# Shaping an antibody Fv against a Pseudomonas Rap1a domain protein

The target is a Rap1a immunity protein domain-containing protein from Pseudomonas, possibly just one domain of it. Its binding site is mostly helical, with some loop residues.

Target sequence: MASAANYATCLLDKLPGVENQAATTAAVVMCEADYPGGMAKVPQGDSRGVFASYRSGSECTLEKSRDTRFVRAVQLISSACHRLYDQPQPPTRKPDLFDEFNIKP

Starting Fv: VH: QVQLVQSGAEVKKPGSSVKVSCKASGYTFTDYDINWVRQAPGQGLEWMGWIIIRDDLAYYNPKFKGRVTITADKSTSTAYMELSSLRSEDTAVYYCARTTLNSMMGYWGQGTTVTVSS VL: DIVMTQSPDSLAVSLGERATINCRSSQSLLDAPGINALEWYQQKPGQPPKLLIYKASNRFSGVPDRFSGSGSGTDFTLTISSLQAEDVAVYYCFHILAIPLTFGGGTKVEIK

The predicted pose of the binder on its target:
Amino acid sequence: MASAANYATCLLDKLPGVENQAATTAAVVMCEADYPGGMAKVPQGDSRGVFASYRSGSECTLEKSRDTRFVRAVQLISSACHRLYDQPQPPTRKPDLFDEFNIKP
Amino acid sequence: QVQLVQSGAEVKKPGSSVKVSCKASGYTFTDYDINWVRQAPGQGLEWMGWIIIRDDLAYYNPKFKGRVTITADKSTSTAYMELSSLRSEDTAVYYCARTTLNSMMGYWGQGTTVTVSS
Amino acid sequence: DIVMTQSPDSLAVSLGERATINCRSSQSLLDAPGINALEWYQQKPGQPPKLLIYKASNRFSGVPDRFSGSGSGTDFTLTISSLQAEDVAVYYCFHILAIPLTFGGGTKVEIK
């Protein structure tokens, strides 16, 4: 169901549409500061539900990545979207494509 | 072990299209992305595009002006790059390359030579 | 587009000596605090490229300790501390900050 703001919702609020790398960097720094522990603290499927904005992580990614060409922003949007909107599944650690935000198991 | 096996050499006429395949094995295909890079004889490397396999979402180098299409078939773990309206300057070796956890192109296919001549 | 400029175009180094390759980007490659979106690739004749360095300074798995990357922002260096015969190759820097991703022009390293 919808829940409180977290690292993933922070990224999806700030990263879509960024026009330069400084804005991308600032957004990530702010989200890390506001939500210590990062993606590891975000429950899988946290934004799913009857009133969810997206049916899947891929639908979310397509919509949220539409207007950005910064690789890190695209990959963070995808990671956040899949974390929030994919169905919960048995514990599987799919590491981020880039590990700069990797949380040790 | 991670392997990317590409289709064989192609000889093409100007104005035609070529579709190069890149069959992945040794890992879960949807967990990583694929880049396409080319290299003309005696020249440097040129990035063509990248596909996020999980999302079926591709990004392209604008230099190719819509002549390149990158796709994937999840059921066969195979990525494809199609280049249309071929010109002699498209003669090159074409590589696919998989992302790693930390990098864009950690595992590379063997290359596919495409020769465009009349 | 971000332009990647390598120097020198070619370099001859005696076995066991230090080789230094420079790469400069037309824009800062800082992707996060302390993280640069810069990779180094090695390509030996007749072979596909191989990843050497990611995030400007991290060696990829299996890359010998004699390879190191340094620099930040717009100026980067690949260093081979003690050149070996098998290090004869062309070396490319590559940025992964924004589309399009672009390579430097390459630096050919040979034995003197």

All structures and binding changes here are computational predictions, not observations. Binder residues are marked VH or VL and numbered sequentially along each chain. Each mutant is made from, and compared with, the best design so far, called the reference.

## CDR-H2 and CDR-L3

Problem: Is the VH R54N mutant predicted to lose or gain affinity relative to the reference?

Solution: It is predicted to lose affinity and is dropped. VH R54, in CDR-H2, lies against target H82, hydrogen bonds with target S78 and H82, and makes a backbone hydrogen bond to target S58. Asparagine only grazes target S58 and H82, so a short polar side chain seems a poor fit here. A new hydrogen bond from VH Y59 to target S65 does not make up the difference.

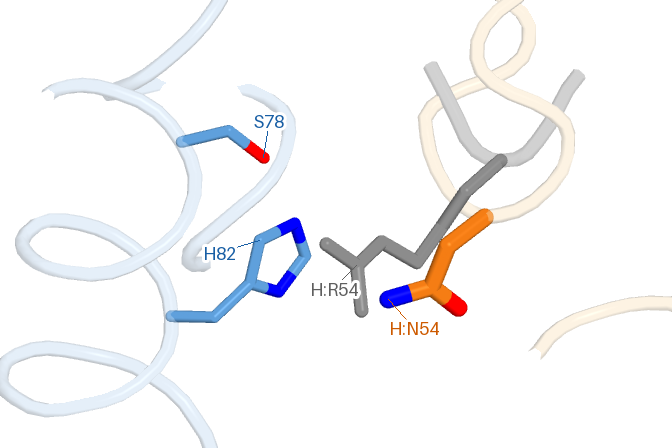
VH R54N is shown near target S78 and H82, with the old side chain gray, the new one orange and target residues blue. Throughout, dashed lines are the polar contacts of just the one model drawn; the discussion ignores those that don't recur across predictions.

Problem: Is VH D55Y expected to be a poorer binder than the reference?

Solution: Yes, it is predicted to be far poorer, so aspartate stays. VH D55 hydrogen bonds with target S58, S78 and H82 and rests against target S58 and T61. A compact carboxylate suits this cluster of hydroxyl and imidazole groups. Tyrosine may be too large, though the mutant cannot be placed reliably enough to tell.

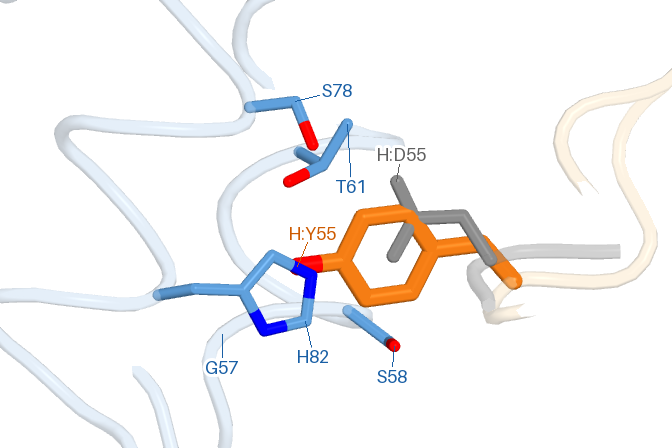
VH D55Y is laid onto the reference pose beside target G57, S58, T61, S78 and H82.

Problem: Does VL A98G leave the target bound more firmly in the model?

Solution: No, much less firmly as modelled, and the reference stands. In CDR-L3, VL A98 presses its methyl group against target F70. Glycine only brushes target R69, F70 and V71, and the binder shifts. The lost nonpolar contact and a more flexible backbone could both contribute.

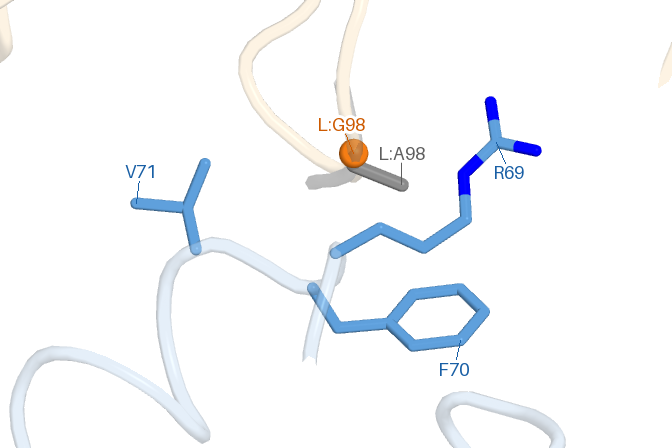
VL A98G is shown with target R69, F70 and V71.

Problem: Should the VL L101S mutant bind less or more avidly, according to the prediction?

Solution: The prediction is far less avid binding, so leucine stays. VL L101, also in CDR-L3, makes only glancing contact with target V71, and the serine mutant has no dependable pose. So little contact does not explain so large a loss. Leucine may instead support the loop or the packing between VH and VL.

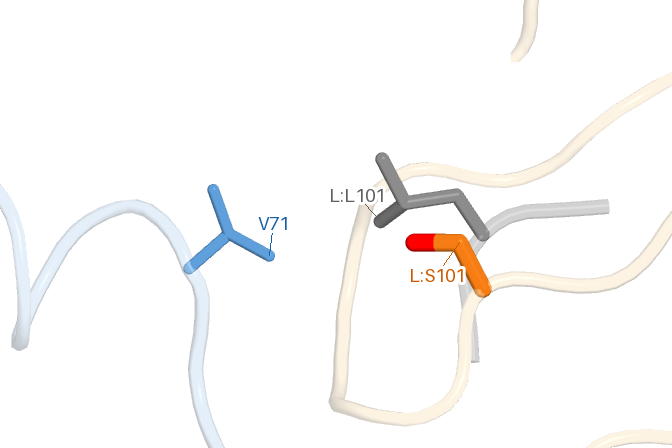
VL L101S is shown with target V71.

Problem: For VH R54D, is the computed result a gain, a loss or a wash?

Solution: It is a computed loss, and arginine remains. Like asparagine, aspartate gives up the hydrogen bonds to target S58, S78 and H82 and the packing against H82, merely skimming S58 and H82. VH Y59 again gains a bond to target S65. Since neutral asparagine also loses, short reach and poor packing are a likelier shared cause than charge reversal.

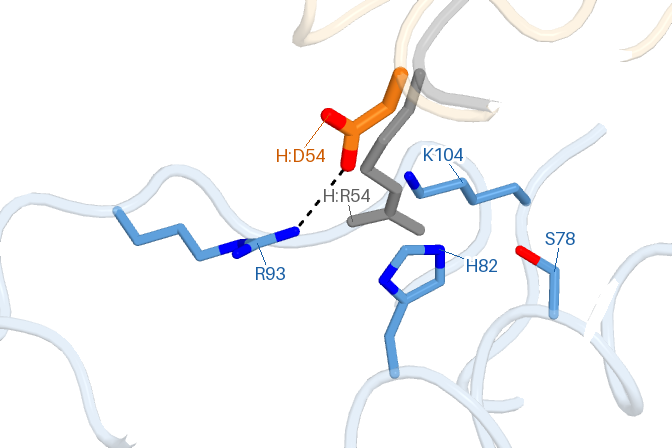
VH R54D is shown with target S78, H82, R93 and K104.

## The third CDR of each chain

Problem: State how VH T99I alters the modelled interaction.

Solution: It leaves the modelled interaction about as strong and is not kept. VH T99, in CDR-H3, has no lasting target contact, and isoleucine just reaches target Q75. The pose moves, and VH R54 loses its hydrogen bond to target H82. The extra nonpolar bulk apparently finds little to cover.

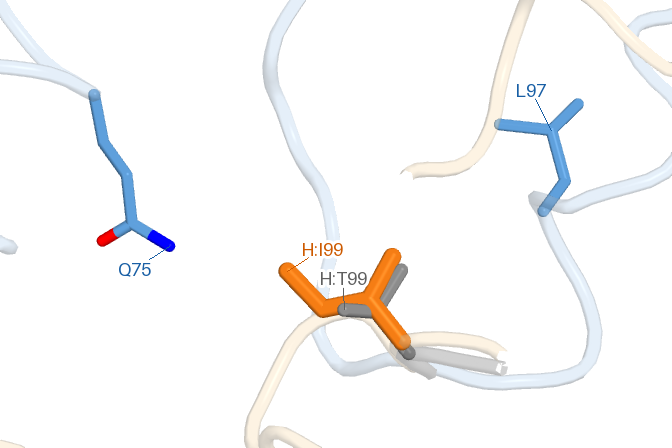
VH T99I is shown with target Q75 and L97.

Problem: Does VL L97K lose or gain predicted affinity?

Solution: It loses a great deal of predicted affinity and is discarded. VL L97 leans on target Q21 while its backbone hydrogen bonds with that of target V71. The lysine mutant has no trustworthy placement, so its contacts are unknown. A flexible, charged side chain may unsettle the stretch of CDR-L3 that makes this backbone pairing.

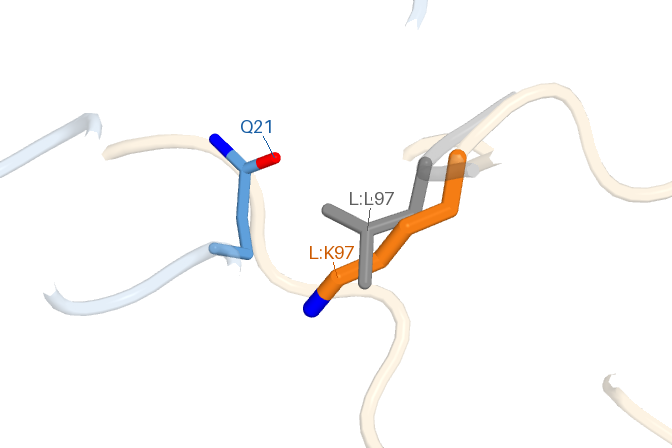
VL L97K is shown with target Q21.

Problem: Is VL I99V modelled as a poorer binder than the reference?

Solution: No, it is predicted to be better, and it becomes the reference. VL I99 packs against target R69 and forms backbone hydrogen bonds with it, including a main-chain pairing. Valine keeps the bonds but gives up the packing as the pose adjusts. Being β-branched but a carbon smaller, it may preserve the loop's shape while letting it settle more comfortably. The contacts alone do not explain the gain.

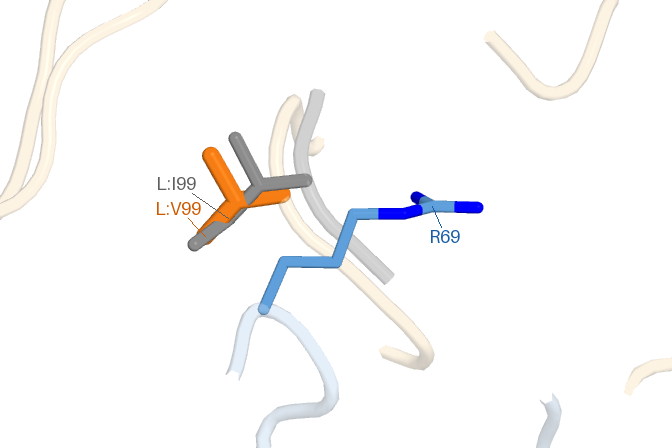
VL I99V is shown with target R69.

## CDR-H2 and CDR-H3

Problem: Is the target expected to be held more firmly after VH L57I?

Solution: No, it is predicted to be held less firmly, and leucine stays. VH L57, in CDR-H2, meets target L62. Isomorphic in formula but different in shape, isoleucine contacts target T61 as well as L62, and VH Y59 bonds to target S65 in a shifted pose. These added contacts do not explain a loss. Branching nearer the backbone may nudge the loop out of its preferred position.

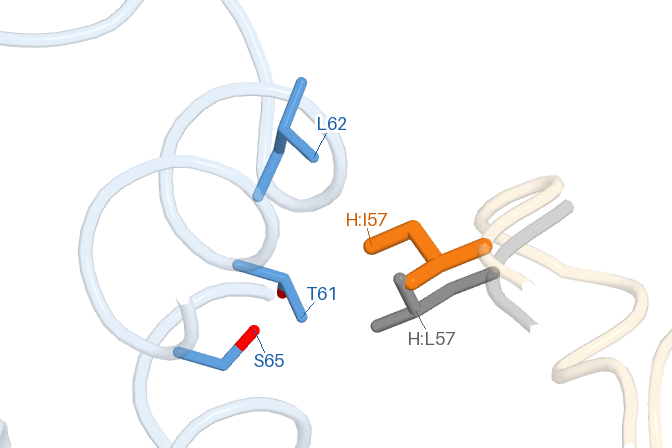
VH L57I is shown with target T61, L62 and S65.

Problem: Is VH L101G computed to bind less or more avidly?

Solution: It is computed to bind about equally avidly, so the reference holds. VH L101, in CDR-H3, rests on target P95, whereas glycine makes no persistent contact. Losing the whole side chain at no clear cost suggests that this contact contributes little.

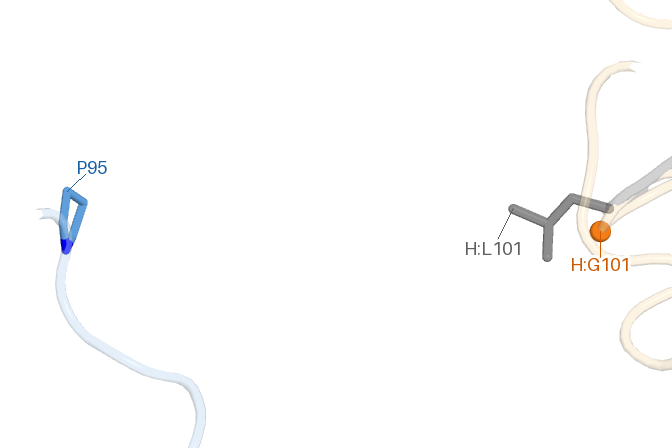
VH L101G is shown with target P95.

Problem: Is VH M104F a predicted gain, loss or wash?

Solution: It is a predicted gain, carried forward with VL I99V. VH M104 touches target V71 in the starting design but has no stable contact in the reference. Phenylalanine restores that packing as the binder shifts. Its broad, rigid ring probably covers the nonpolar valine more consistently than flexible methionine does.

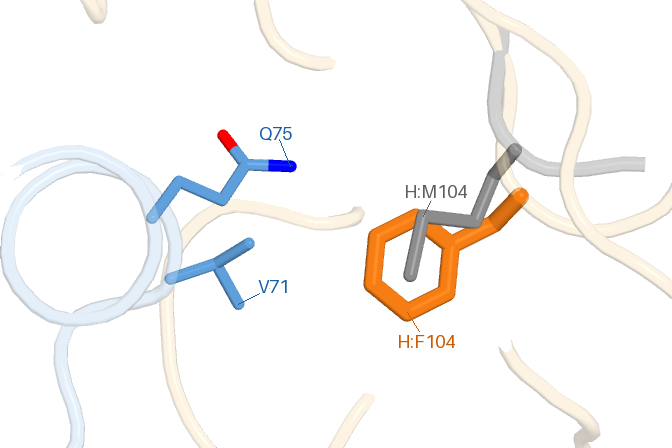
VH M104F is shown with target V71 and Q75.

Problem: State how VH L101T alters the predicted interaction.

Solution: The predicted strength is essentially unaltered, and the change is set aside. VH L101 now only skirts target D99, E100, I103 and K104. Threonine, in a shifted pose, lightly touches target L97. As with glycine, little seems to depend on this side chain.

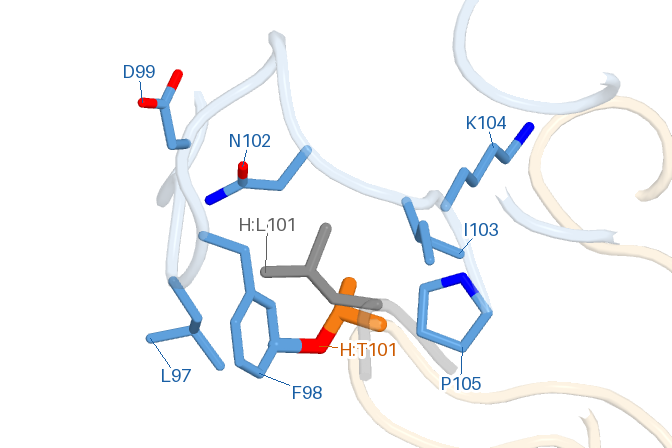
VH L101T is shown with target residues including L97, D99, I103 and K104.

## The first CDRs and the VL framework

Problem: Does the VL P33L mutant lose or gain computed affinity?

Solution: It gains computed affinity and becomes the reference. VL P33, in CDR-L1, scarcely meets target T25, whereas leucine packs against target R72. In the new pose, VL D31 forms a salt bridge with target R72, and VL A32 settles onto target T24 and V28. In exchange, VL D31 loses its hydrogen bonds to target Q21, and VH D55 loses its bond to target S78. Removing proline may free the loop to rearrange, while leucine suits the aliphatic stem of arginine.

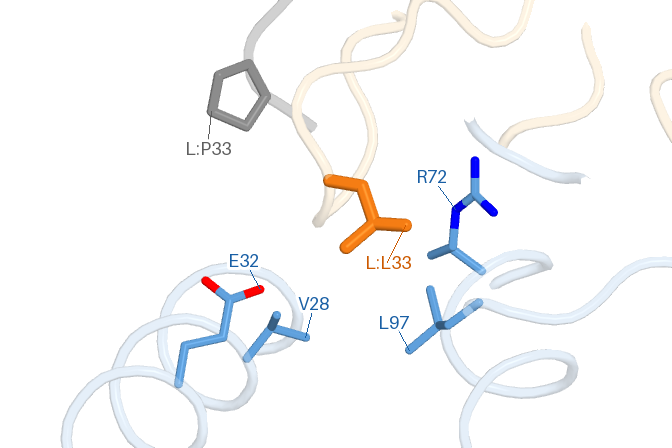
VL P33L is shown with target V28, E32, R72 and L97, with the old binder laid onto the new pose.

Problem: Is VH D31S predicted to leave the target bound more firmly?

Solution: No, about as firmly in the prediction, and it is not adopted. Neither residue at this CDR-H1 position keeps contact with the target, which probably explains the tolerance. As the pose moves, VH D55 regains its bond to target S78, and VH L101 loses the packing against target E100 that it has in the reference.

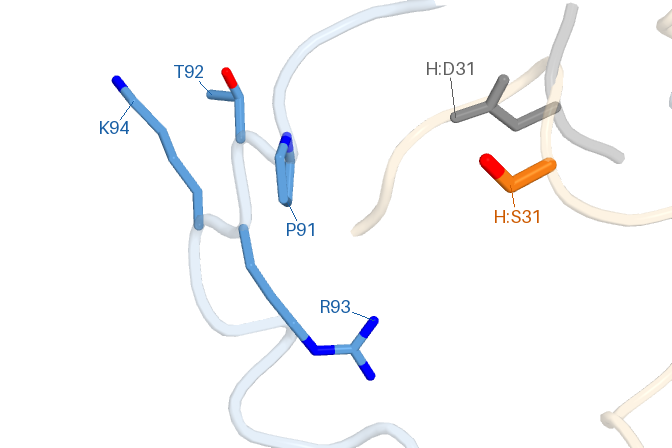
VH D31S is shown with target P91, T92, R93 and K94.

Problem: Is the VL Y54P mutant expected to bind less or more avidly?

Solution: It is expected to bind about equally avidly, and tyrosine stays. Neither residue at this framework position steadily engages the target. The pose shifts, with VH D55 bonding to target S78 and packing against target H82, and VH R98 forming a salt bridge with target D99. These additions bring no clear benefit, and the contacts do not show why.

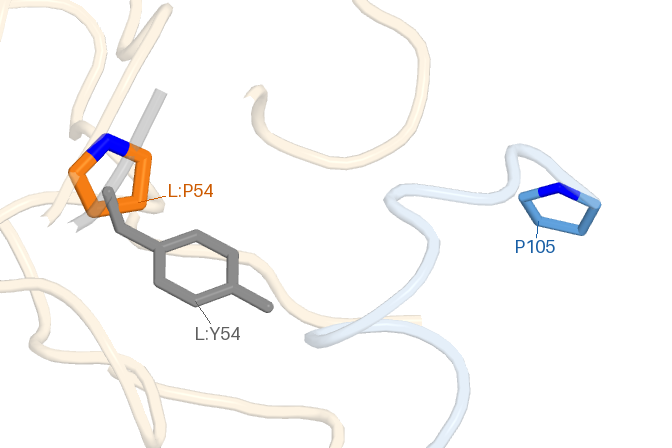
VL Y54P is shown with target P105.

## CDR-H2 beside target H82

Problem: Does the model make VH R54L a gain, a loss or a wash?

Solution: It is a predicted wash, so arginine stays. Leucine loses the hydrogen bonds to target S78 and H82 but keeps the backbone bond to target S58 and the packing against H82. The pose shifts, and VH N102 comes to rest on target E100. Leucine thus retains what asparagine and aspartate give up, suggesting that packing and the backbone bond matter more than charge, although those mutants come from an earlier reference.

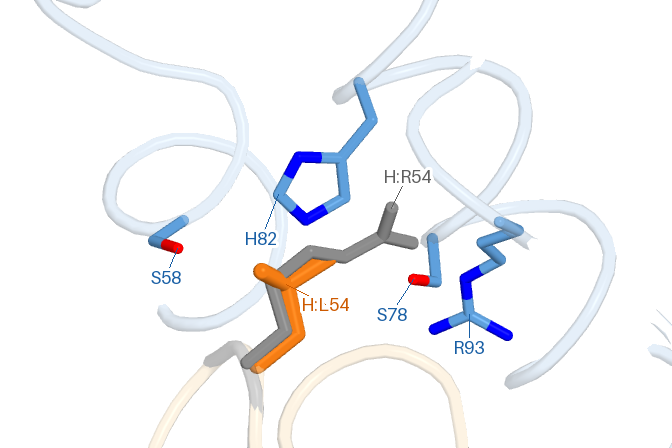
VH R54L is shown with target S58, S78, H82 and R93.

## The whole interface

The best design combines VL I99V, VH M104F and VL P33L. It is predicted to bind far better than the starting Fv, and its interface is modelled with confidence.

Final Fv: VH: QVQLVQSGAEVKKPGSSVKVSCKASGYTFTDYDINWVRQAPGQGLEWMGWIIIRDDLAYYNPKFKGRVTITADKSTSTAYMELSSLRSEDTAVYYCARTTLNSFMGYWGQGTTVTVSS VL: DIVMTQSPDSLAVSLGERATINCRSSQSLLDALGINALEWYQQKPGQPPKLLIYKASNRFSGVPDRFSGSGSGTDFTLTISSLQAEDVAVYYCFHILAVPLTFGGGTKVEIK

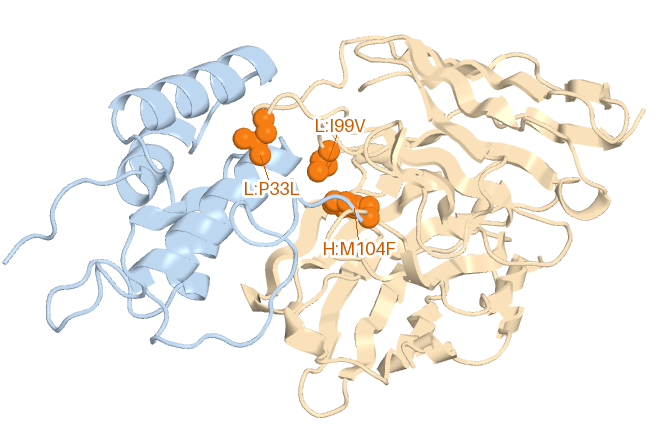
The final complex is shown with the target pale blue, the binder pale orange and side chains that differ from the start as orange spheres.

Along target R69 to V71, the predictions favor backbone pairing with CDR-L3, supported by nonpolar side chains: VL L97 against target Q21, VL A98 against target F70, and a compact VL V99. They also favor aromatic cover for target V71, supplied by VH F104 beside VH W50. At target R72, they favor VL L33 together with a salt bridge from VL D31.

Around target S58, L62 and H82, the predictions favor the small, acidic VH D55, leucine over isoleucine at VH 57, and a side chain at VH 54 that can pack against H82, such as arginine or leucine. The changes tried at VH 31, 99 and 101 and at VL 54 make little difference. The predictions argue against short polar residues at VH 54 and, most strongly, against tyrosine at VH 55, lysine at VL 97, glycine at VL 98 and serine at VL 101.